The binder covers a helical surface of its target, a region of an electron transport chain complex I subunit from Platyhelminthes. The surface joins a stretch near the N-terminus to one much further along the chain, and it mixes hydrophobic side chains with charged ones, mostly basic.

Target sequence: MQAFKKILKALYNRILKVVALMPEEAAYRKHTTAVVQSRLQAVSTIQDINKLEEAIDCGQIEEVIVQAQREYDLARSMLKYKPWEPLIEVAPPKQWKWPI

The starting design is an antibody Fv: VH: QVQLTESGPGLVAPSQSLSITCTVSGFSLTNYNVHWVRQPPGKGLEWLVVINSKGSTDYNSALKSRLSISKDNSKSQVFLKMNSLQTDDTAMYYCARADSLDYWGQGTTLTVSS VL: DIELTQSPATLSVTPGDSVSLSCRASQSVDGLLHWYQQKSHESPRLLIKYADFLQSGIPSRFSGSGSGTDFTLSINSVETEDFGMYFCQQDFGLESTFGGGTKLEIK

Predicted starting complex, target first:
Amino acid sequence: MQAFKKILKALYNRILKVVALMPEEAAYRKHTTAVVQSRLQAVSTIQDINKLEEAIDCGQIEEVIVQAQREYDLARSMLKYKPWEPLIEVAPPKQWKWPI
Amino acid sequence: QVQLTESGPGLVAPSQSLSITCTVSGFSLTNYNVHWVRQPPGKGLEWLVVINSKGSTDYNSALKSRLSISKDNSKSQVFLKMNSLQTDDTAMYYCARADSLDYWGQGTTLTVSS
Amino acid sequence: DIELTQSPATLSVTPGDSVSLSCRASQSVDGLLHWYQQKSHESPRLLIKYADFLQSGIPSRFSGSGSGTDFTLSINSVETEDFGMYFCQQDFGLESTFGGGTKLEIK
Repeated sequence: MQAFKKILKALYNRILKVVALMPEEAAYRKHTTAVVQSRLQAVSTIQDINKLEEAIDCGQIEEVIVQAQREYDLARSMLKYKPWEPLIEVAPPKQWKWPI
Repeated sequence: QVQLTESGPGLVAPSQSLSITCTVSGFSLTNYNVHWVRQPPGKGLEWLVVINSKGSTDYNSALKSRLSISKDNSKSQVFLKMNSLQTDDTAMYYCARADSLDYWGQGTTLTVSS
Repeated sequence: DIELTQSPATLSVTPGDSVSLSCRASQSVDGLLHWYQQKSHESPRLLIKYADFLQSGIPSRFSGSGSGTDFTLSINSVETEDFGMYFCQQDFGLESTFGGGTKLEIK
């Protein structure tokens, strides 16, 4: 159980590193940073895995880890296409549910 | 069961191009990233490139000008191409699954020799 | 890119000894550090992912620890089948990298 929290924390920091390479005004960067930082705080402060799962509200911890891996892949794809003009003008469509 | 199998030309002359194929089974290329890693005889492992589940790629920057990777999801195949081969490109070439490289192929040997 | 420095380069031990292999990163990789074993004439095999998560099918005498820049692979009571090369790999950076390896050999 503690291993899953460490994995999730590492994956979230990986996402933050990638999105920090995007322009500050990019909507995807702003939204993703806010969601991931909120979840990092939850991972750091909530000891009980069940309560952590409730706070994130995106399924069991194993599913949340898969979602984080998928989000990282998406962030890398956006960075590689260098879509600063299209990314700034066109926010990514609904793709997966961050806490909403 | 998860399996990866590399196939390539074996022997290639300097300045020619390498094309190797990784054929996968037991998983879908739309769900998993695939990496290429090489190992010169008697030496360590060198990461080359990844193609992710969505088709985006990242390259070892020292080799980027000579490498390309693509895939065909319906054929379960990943393709590595390397141009301008030199003798120090002689190595075992592996493909491996996921960012944690949880499954590896048996590798295919490339010898670059005149 | 992120350099991984493995030490020692060679470790000579007798079966039954317990050993620790070091991997040090030039900058933080958080917990995105993986360990592989490679025996002679074989492909590498994943032992430990995410610094300390033991891969299924790997004997419990293997364990991993560390975060950030300093990582350790431990083998409690080395067995004869454990001799070979050990590599660490990070996938935190934009480019993945491997350490130079540690050879575990019989004394």

Numbering runs sequentially along each chain. Binder residues are marked VH or VL, and unmarked residues belong to the target. All structures and outcomes here come from computation and interface scoring, not from experiment.

The first step substitutes F to S at position 53 of VL, and the result is far inferior to the starting design by the score. The phenylalanine lies against A3, F4 and I7, while the serine variant cannot be placed reliably on the target. A small polar side chain probably leaves this hydrophobic patch uncovered.

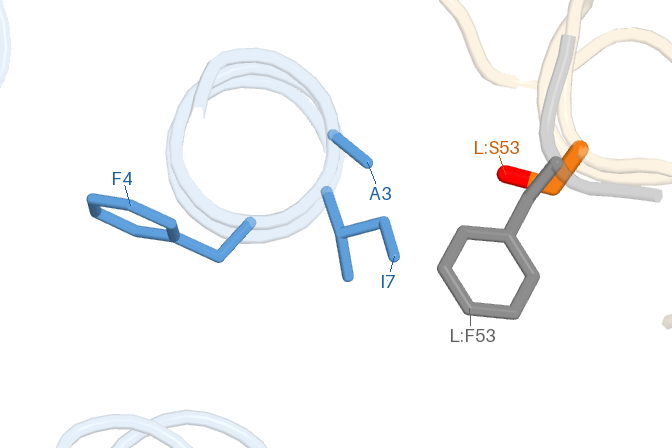
VL F to S at position 53 beside A3, F4 and I7, with the old side chain gray, the new one orange and target residues blue. In every panel, a dashed line is a polar contact in that particular model; the text counts only contacts that most of the models share.

Two VH substitutions come together, D to N at position 58 and D to N at position 99, and the pair is far inferior. The aspartates form salt bridges with R76 and R14 respectively, and without them the model finds no dependable binding arrangement. Asparagine keeps the size but drops the charge, which suggests that at least one of these charges matters.

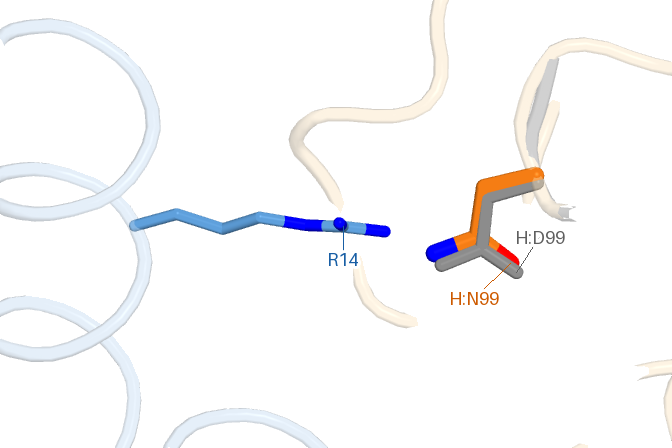
VH D to N at position 99 near R14, with the variant overlaid on the earlier design's pose.

Combining K to F at position 54 with S to T at position 56, both in VH, gives a superior design. The lysine only grazes S77, whereas the phenylalanine rests on D73 and L74. The threonine keeps serine's packing on S77, adds a hydrogen bond to it and reaches K80. Either could explain the gain, and both are carried forward.

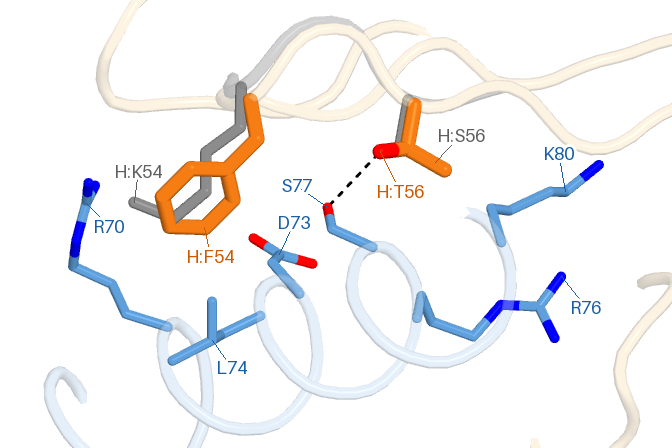
VH K to F at position 54 and S to T at position 56, with D73, L74, S77 and K80.

In VL, S to Y at position 96 is superior by the score and joins the best design so far. The serine has no lasting contact with the target, but the tyrosine hydrogen bonds to Y72 and R76. Its greater length probably carries a hydroxyl across a gap that serine cannot span.

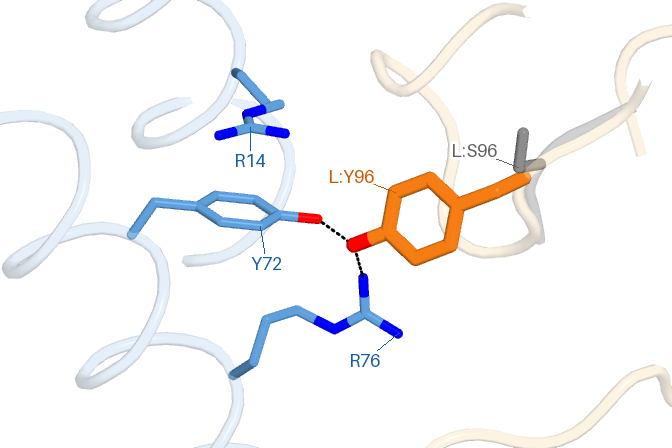
VL S to Y at position 96, with R14, Y72 and R76.

The score rates N to V at position 33 of VH as inferior. The asparagine hydrogen bonds to D73, which valine, lacking a polar group, only brushes. VH S53 picks up a hydrogen bond to D73, but apparently this does not make up the loss.

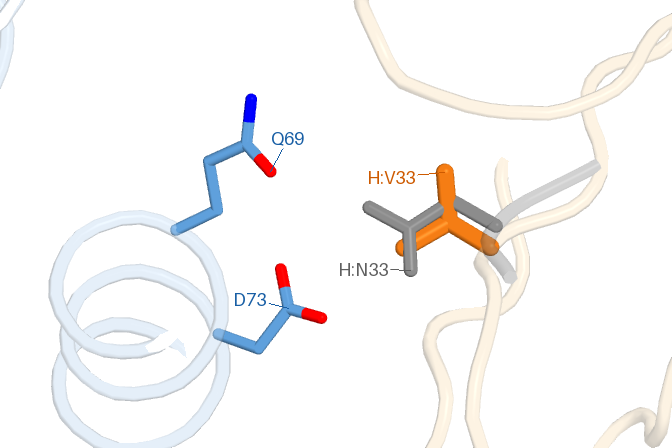
VH N to V at position 33, with Q69 and D73.

A step in VL pairs L to M at position 32 with Y to R at position 50, and it proves far inferior. The methionine keeps leucine's contacts with A10 and R14 but loses L11. The arginine packs on I7, as the tyrosine does, but brings positive charge to an already basic region. The two effects cannot be separated.

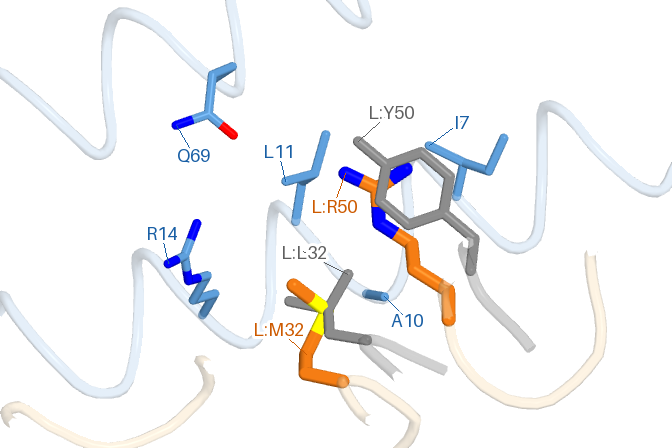
VL L to M at position 32 and Y to R at position 50, with I7, A10, L11 and R14.

With T to K at position 57 of VH, the score is essentially unchanged, so threonine stays. The side-chain hydrogen bond to K80 disappears while the backbone one survives, suggesting that the side chain contributes little here.

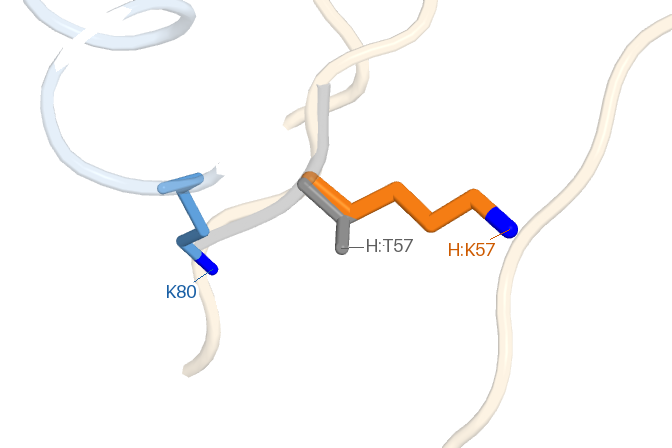
VH T to K at position 57, next to K80.

Substituting D to G at position 30 of VL makes the design far inferior. The aspartate packs on A10 and hydrogen bonds to N13, and glycine does neither. Nearby VL F92 also loses its packing on N13 and R14, so the aspartate may help hold this part of the interface in place.

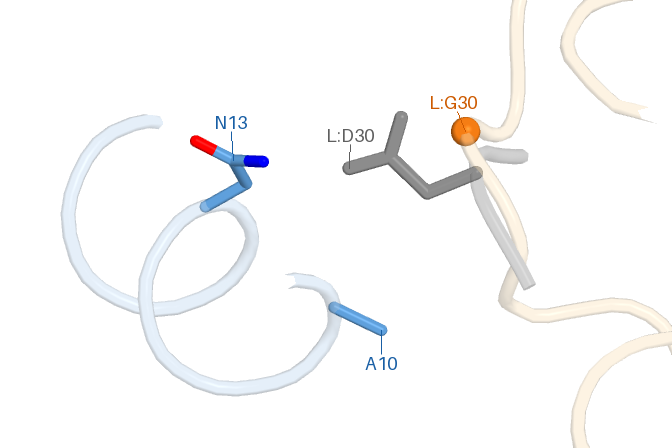
VL D to G at position 30, with A10 and N13.

In VH, N to I at position 33 together with S to I at position 53 comes out about level with the best design so far, and neither is kept. Like valine, isoleucine at 33 gives up the hydrogen bond to D73. At 53, isoleucine packs on R70 and D73, where serine makes only slight contact with D73. The new packing may offset the lost bond.

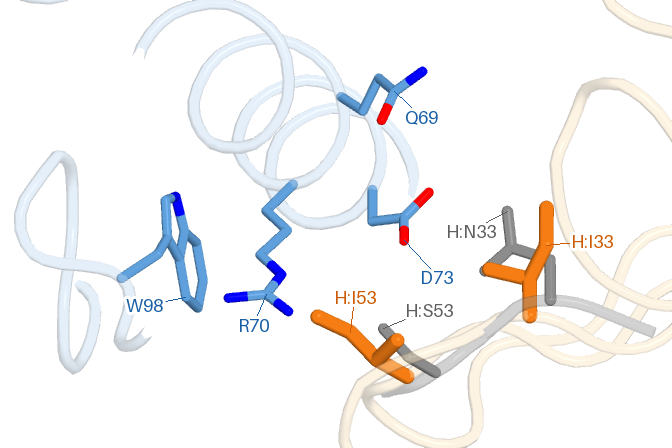
VH N to I at position 33 and S to I at position 53, with Q69, R70 and D73.

Far inferior is the verdict on N to R at position 52 of VH combined with D to W at position 91 of VL. The arginine trades a hydrogen bond to the D73 backbone for a salt bridge with D73, but sits close to the positive R76. The tryptophan packs on L11 and R14 and keeps the backbone hydrogen bond to R14, yet forfeits the salt bridge. Repulsion, the lost charge pair or both could be responsible.

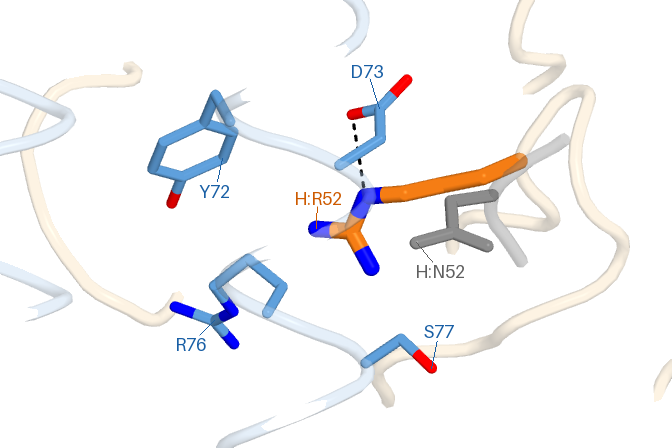
VH N to R at position 52, with Y72, D73, R76 and S77.

Returning to VL, D to R at position 30 is far inferior by the score. Arginine holds neither of aspartate's contacts with A10 and N13. Since glycine fares similarly, the loss of the aspartate is a likelier common cause than the bulk or charge of arginine.

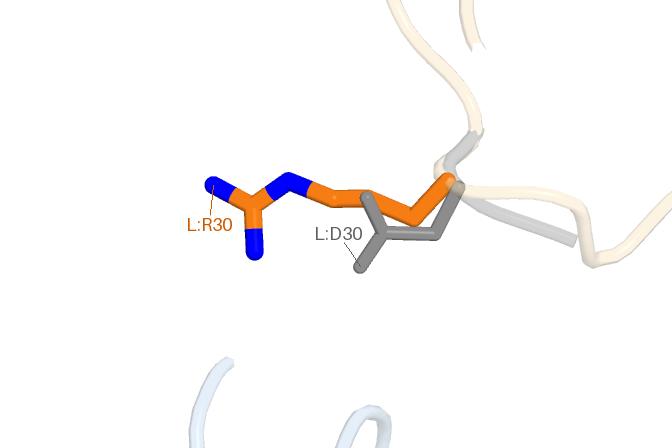
VL D to R at position 30, with the old binder overlaid on the new pose and no target residue near enough to draw.

The VH substitutions N to H at position 31 and D to N at position 99 yield a far inferior design. Position 31 goes from hydrogen bonding with R70 to simply packing on it. Position 99 loses its salt bridge with R14, and relieving its like-charge proximity to D73 does not appear to compensate.

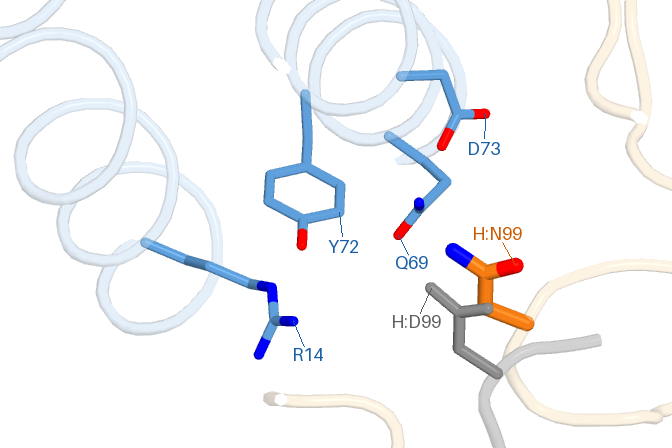
VH D to N at position 99, with R14, Q69, Y72 and D73.

On its own, L to R at position 32 of VL is far inferior. The leucine nestles against A10, L11 and R14, and with arginine the predicted placement of the binder becomes uncertain. A long positive side chain probably suits neither the hydrophobic contacts nor the neighbouring R14.

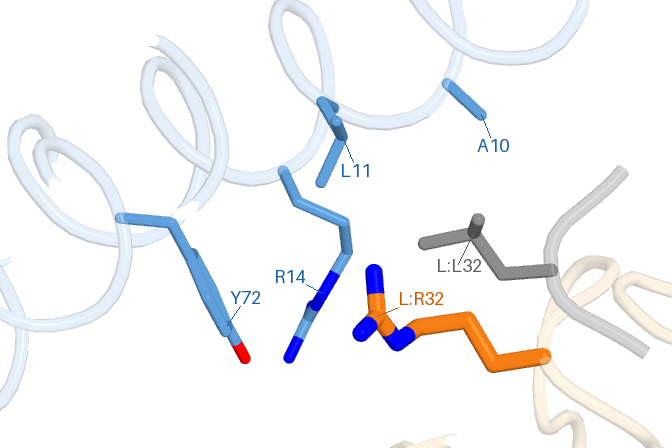
VL L to R at position 32, with A10, L11 and R14.

When D to Q at position 99 of VH accompanies D to H at position 91 of VL, the design is far inferior by the score. Both new residues hydrogen bond to R14, and the glutamine also bonds to D73 and the Q69 backbone. Both salt bridges to R14 are gone, however, and neutral hydrogen bonds seem a poor replacement.

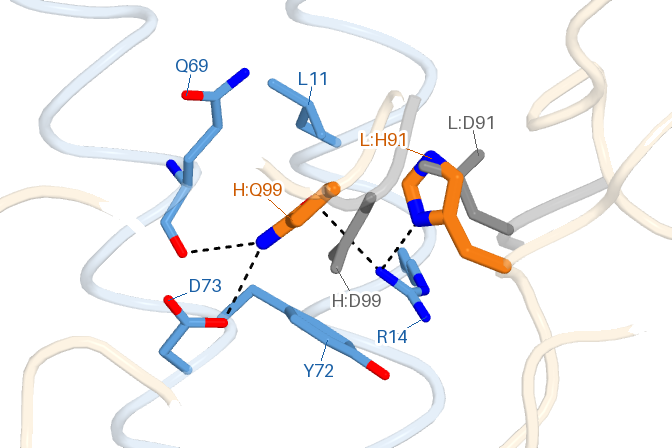
VH D to Q at position 99 and VL D to H at position 91, with R14, Q69 and D73.

The step with Y to N at position 59 of VH and L to A at position 94 of VL is inferior. Neither residue at 59 makes sustained target contact. The leucine packs on L21 and R76 and bonds to R76 through its backbone, whereas alanine merely skims Y72 and R76. This makes position 94 the likelier cause, though it is not tested alone.

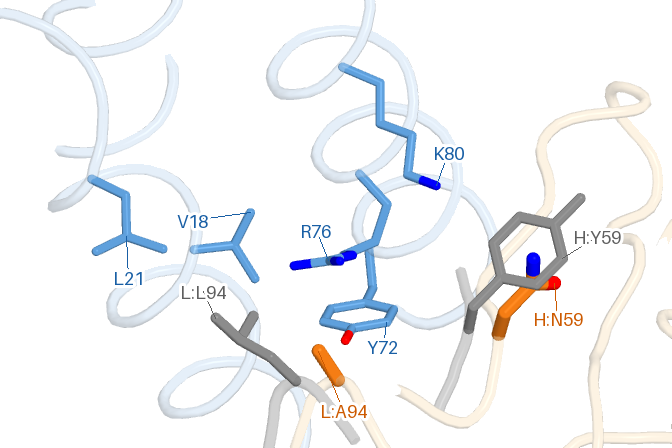
VH Y to N at position 59 and VL L to A at position 94, with L21, Y72 and R76.

In VH, N to W at position 52 is superior by the score and is carried forward. Asparagine's hydrogen bond to the D73 backbone gives way to packing across Y72, D73 and R76, while VH S53 gains hydrogen bonds to D73. The broad indole probably suits this site because it covers more surface without placing a charge beside R76.

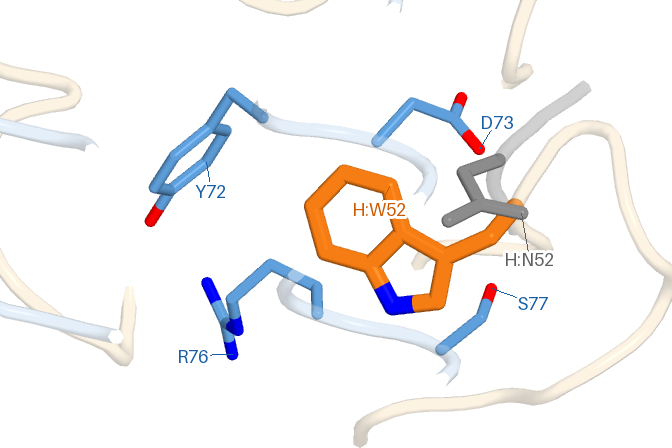
VH N to W at position 52, with Y72, D73, R76 and S77.

The best design overall carries VH W52, F54 and T56 and VL Y96. It is far superior to the start by the score, and its interface is predicted with confidence.

Its sequence: VH: QVQLTESGPGLVAPSQSLSITCTVSGFSLTNYNVHWVRQPPGKGLEWLVVIWSFGTTDYNSALKSRLSISKDNSKSQVFLKMNSLQTDDTAMYYCARADSLDYWGQGTTLTVSS VL: DIELTQSPATLSVTPGDSVSLSCRASQSVDGLLHWYQQKSHESPRLLIKYADFLQSGIPSRFSGSGSGTDFTLSINSVETEDFGMYFCQQDFGLEYTFGGGTKLEIK

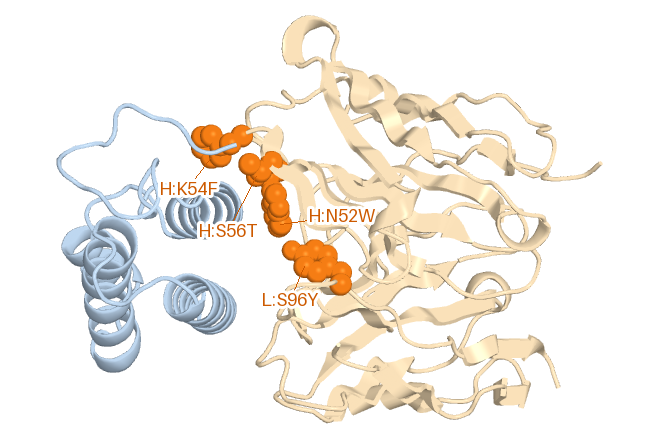
The whole final complex, with the target pale blue, the binder pale orange and side chains that differ from the start as orange spheres.

The predictions favor acidic partners for this target's basic residues: VH D99 and VL D91 at R14, VH D58 at R76 and K80, and the untested VL D52 at K6. Every step that removes an aspartate paired with R14 or R76 is far inferior, although each changes two positions.

Near the target's N-terminus, the models favor hydrophobic cover from VL F53 on F4 and I7 and from VL L32 on A10 and L11, with VL D30 bonding to N13. VL L94 and F92 extend that cover to L21 and K17. Along Y72 to K80, they favor aromatics at VH 52 and 54, threonine at VH 56 and a hydrogen bond to D73 from VH N33. Tyrosine is preferred to serine at VL 96, while VH 57 tolerates lysine.

The predictions argue against neutralizing the salt bridges, shrinking the hydrophobic side chains, replacing VL D30, and placing arginine beside R14 or R76.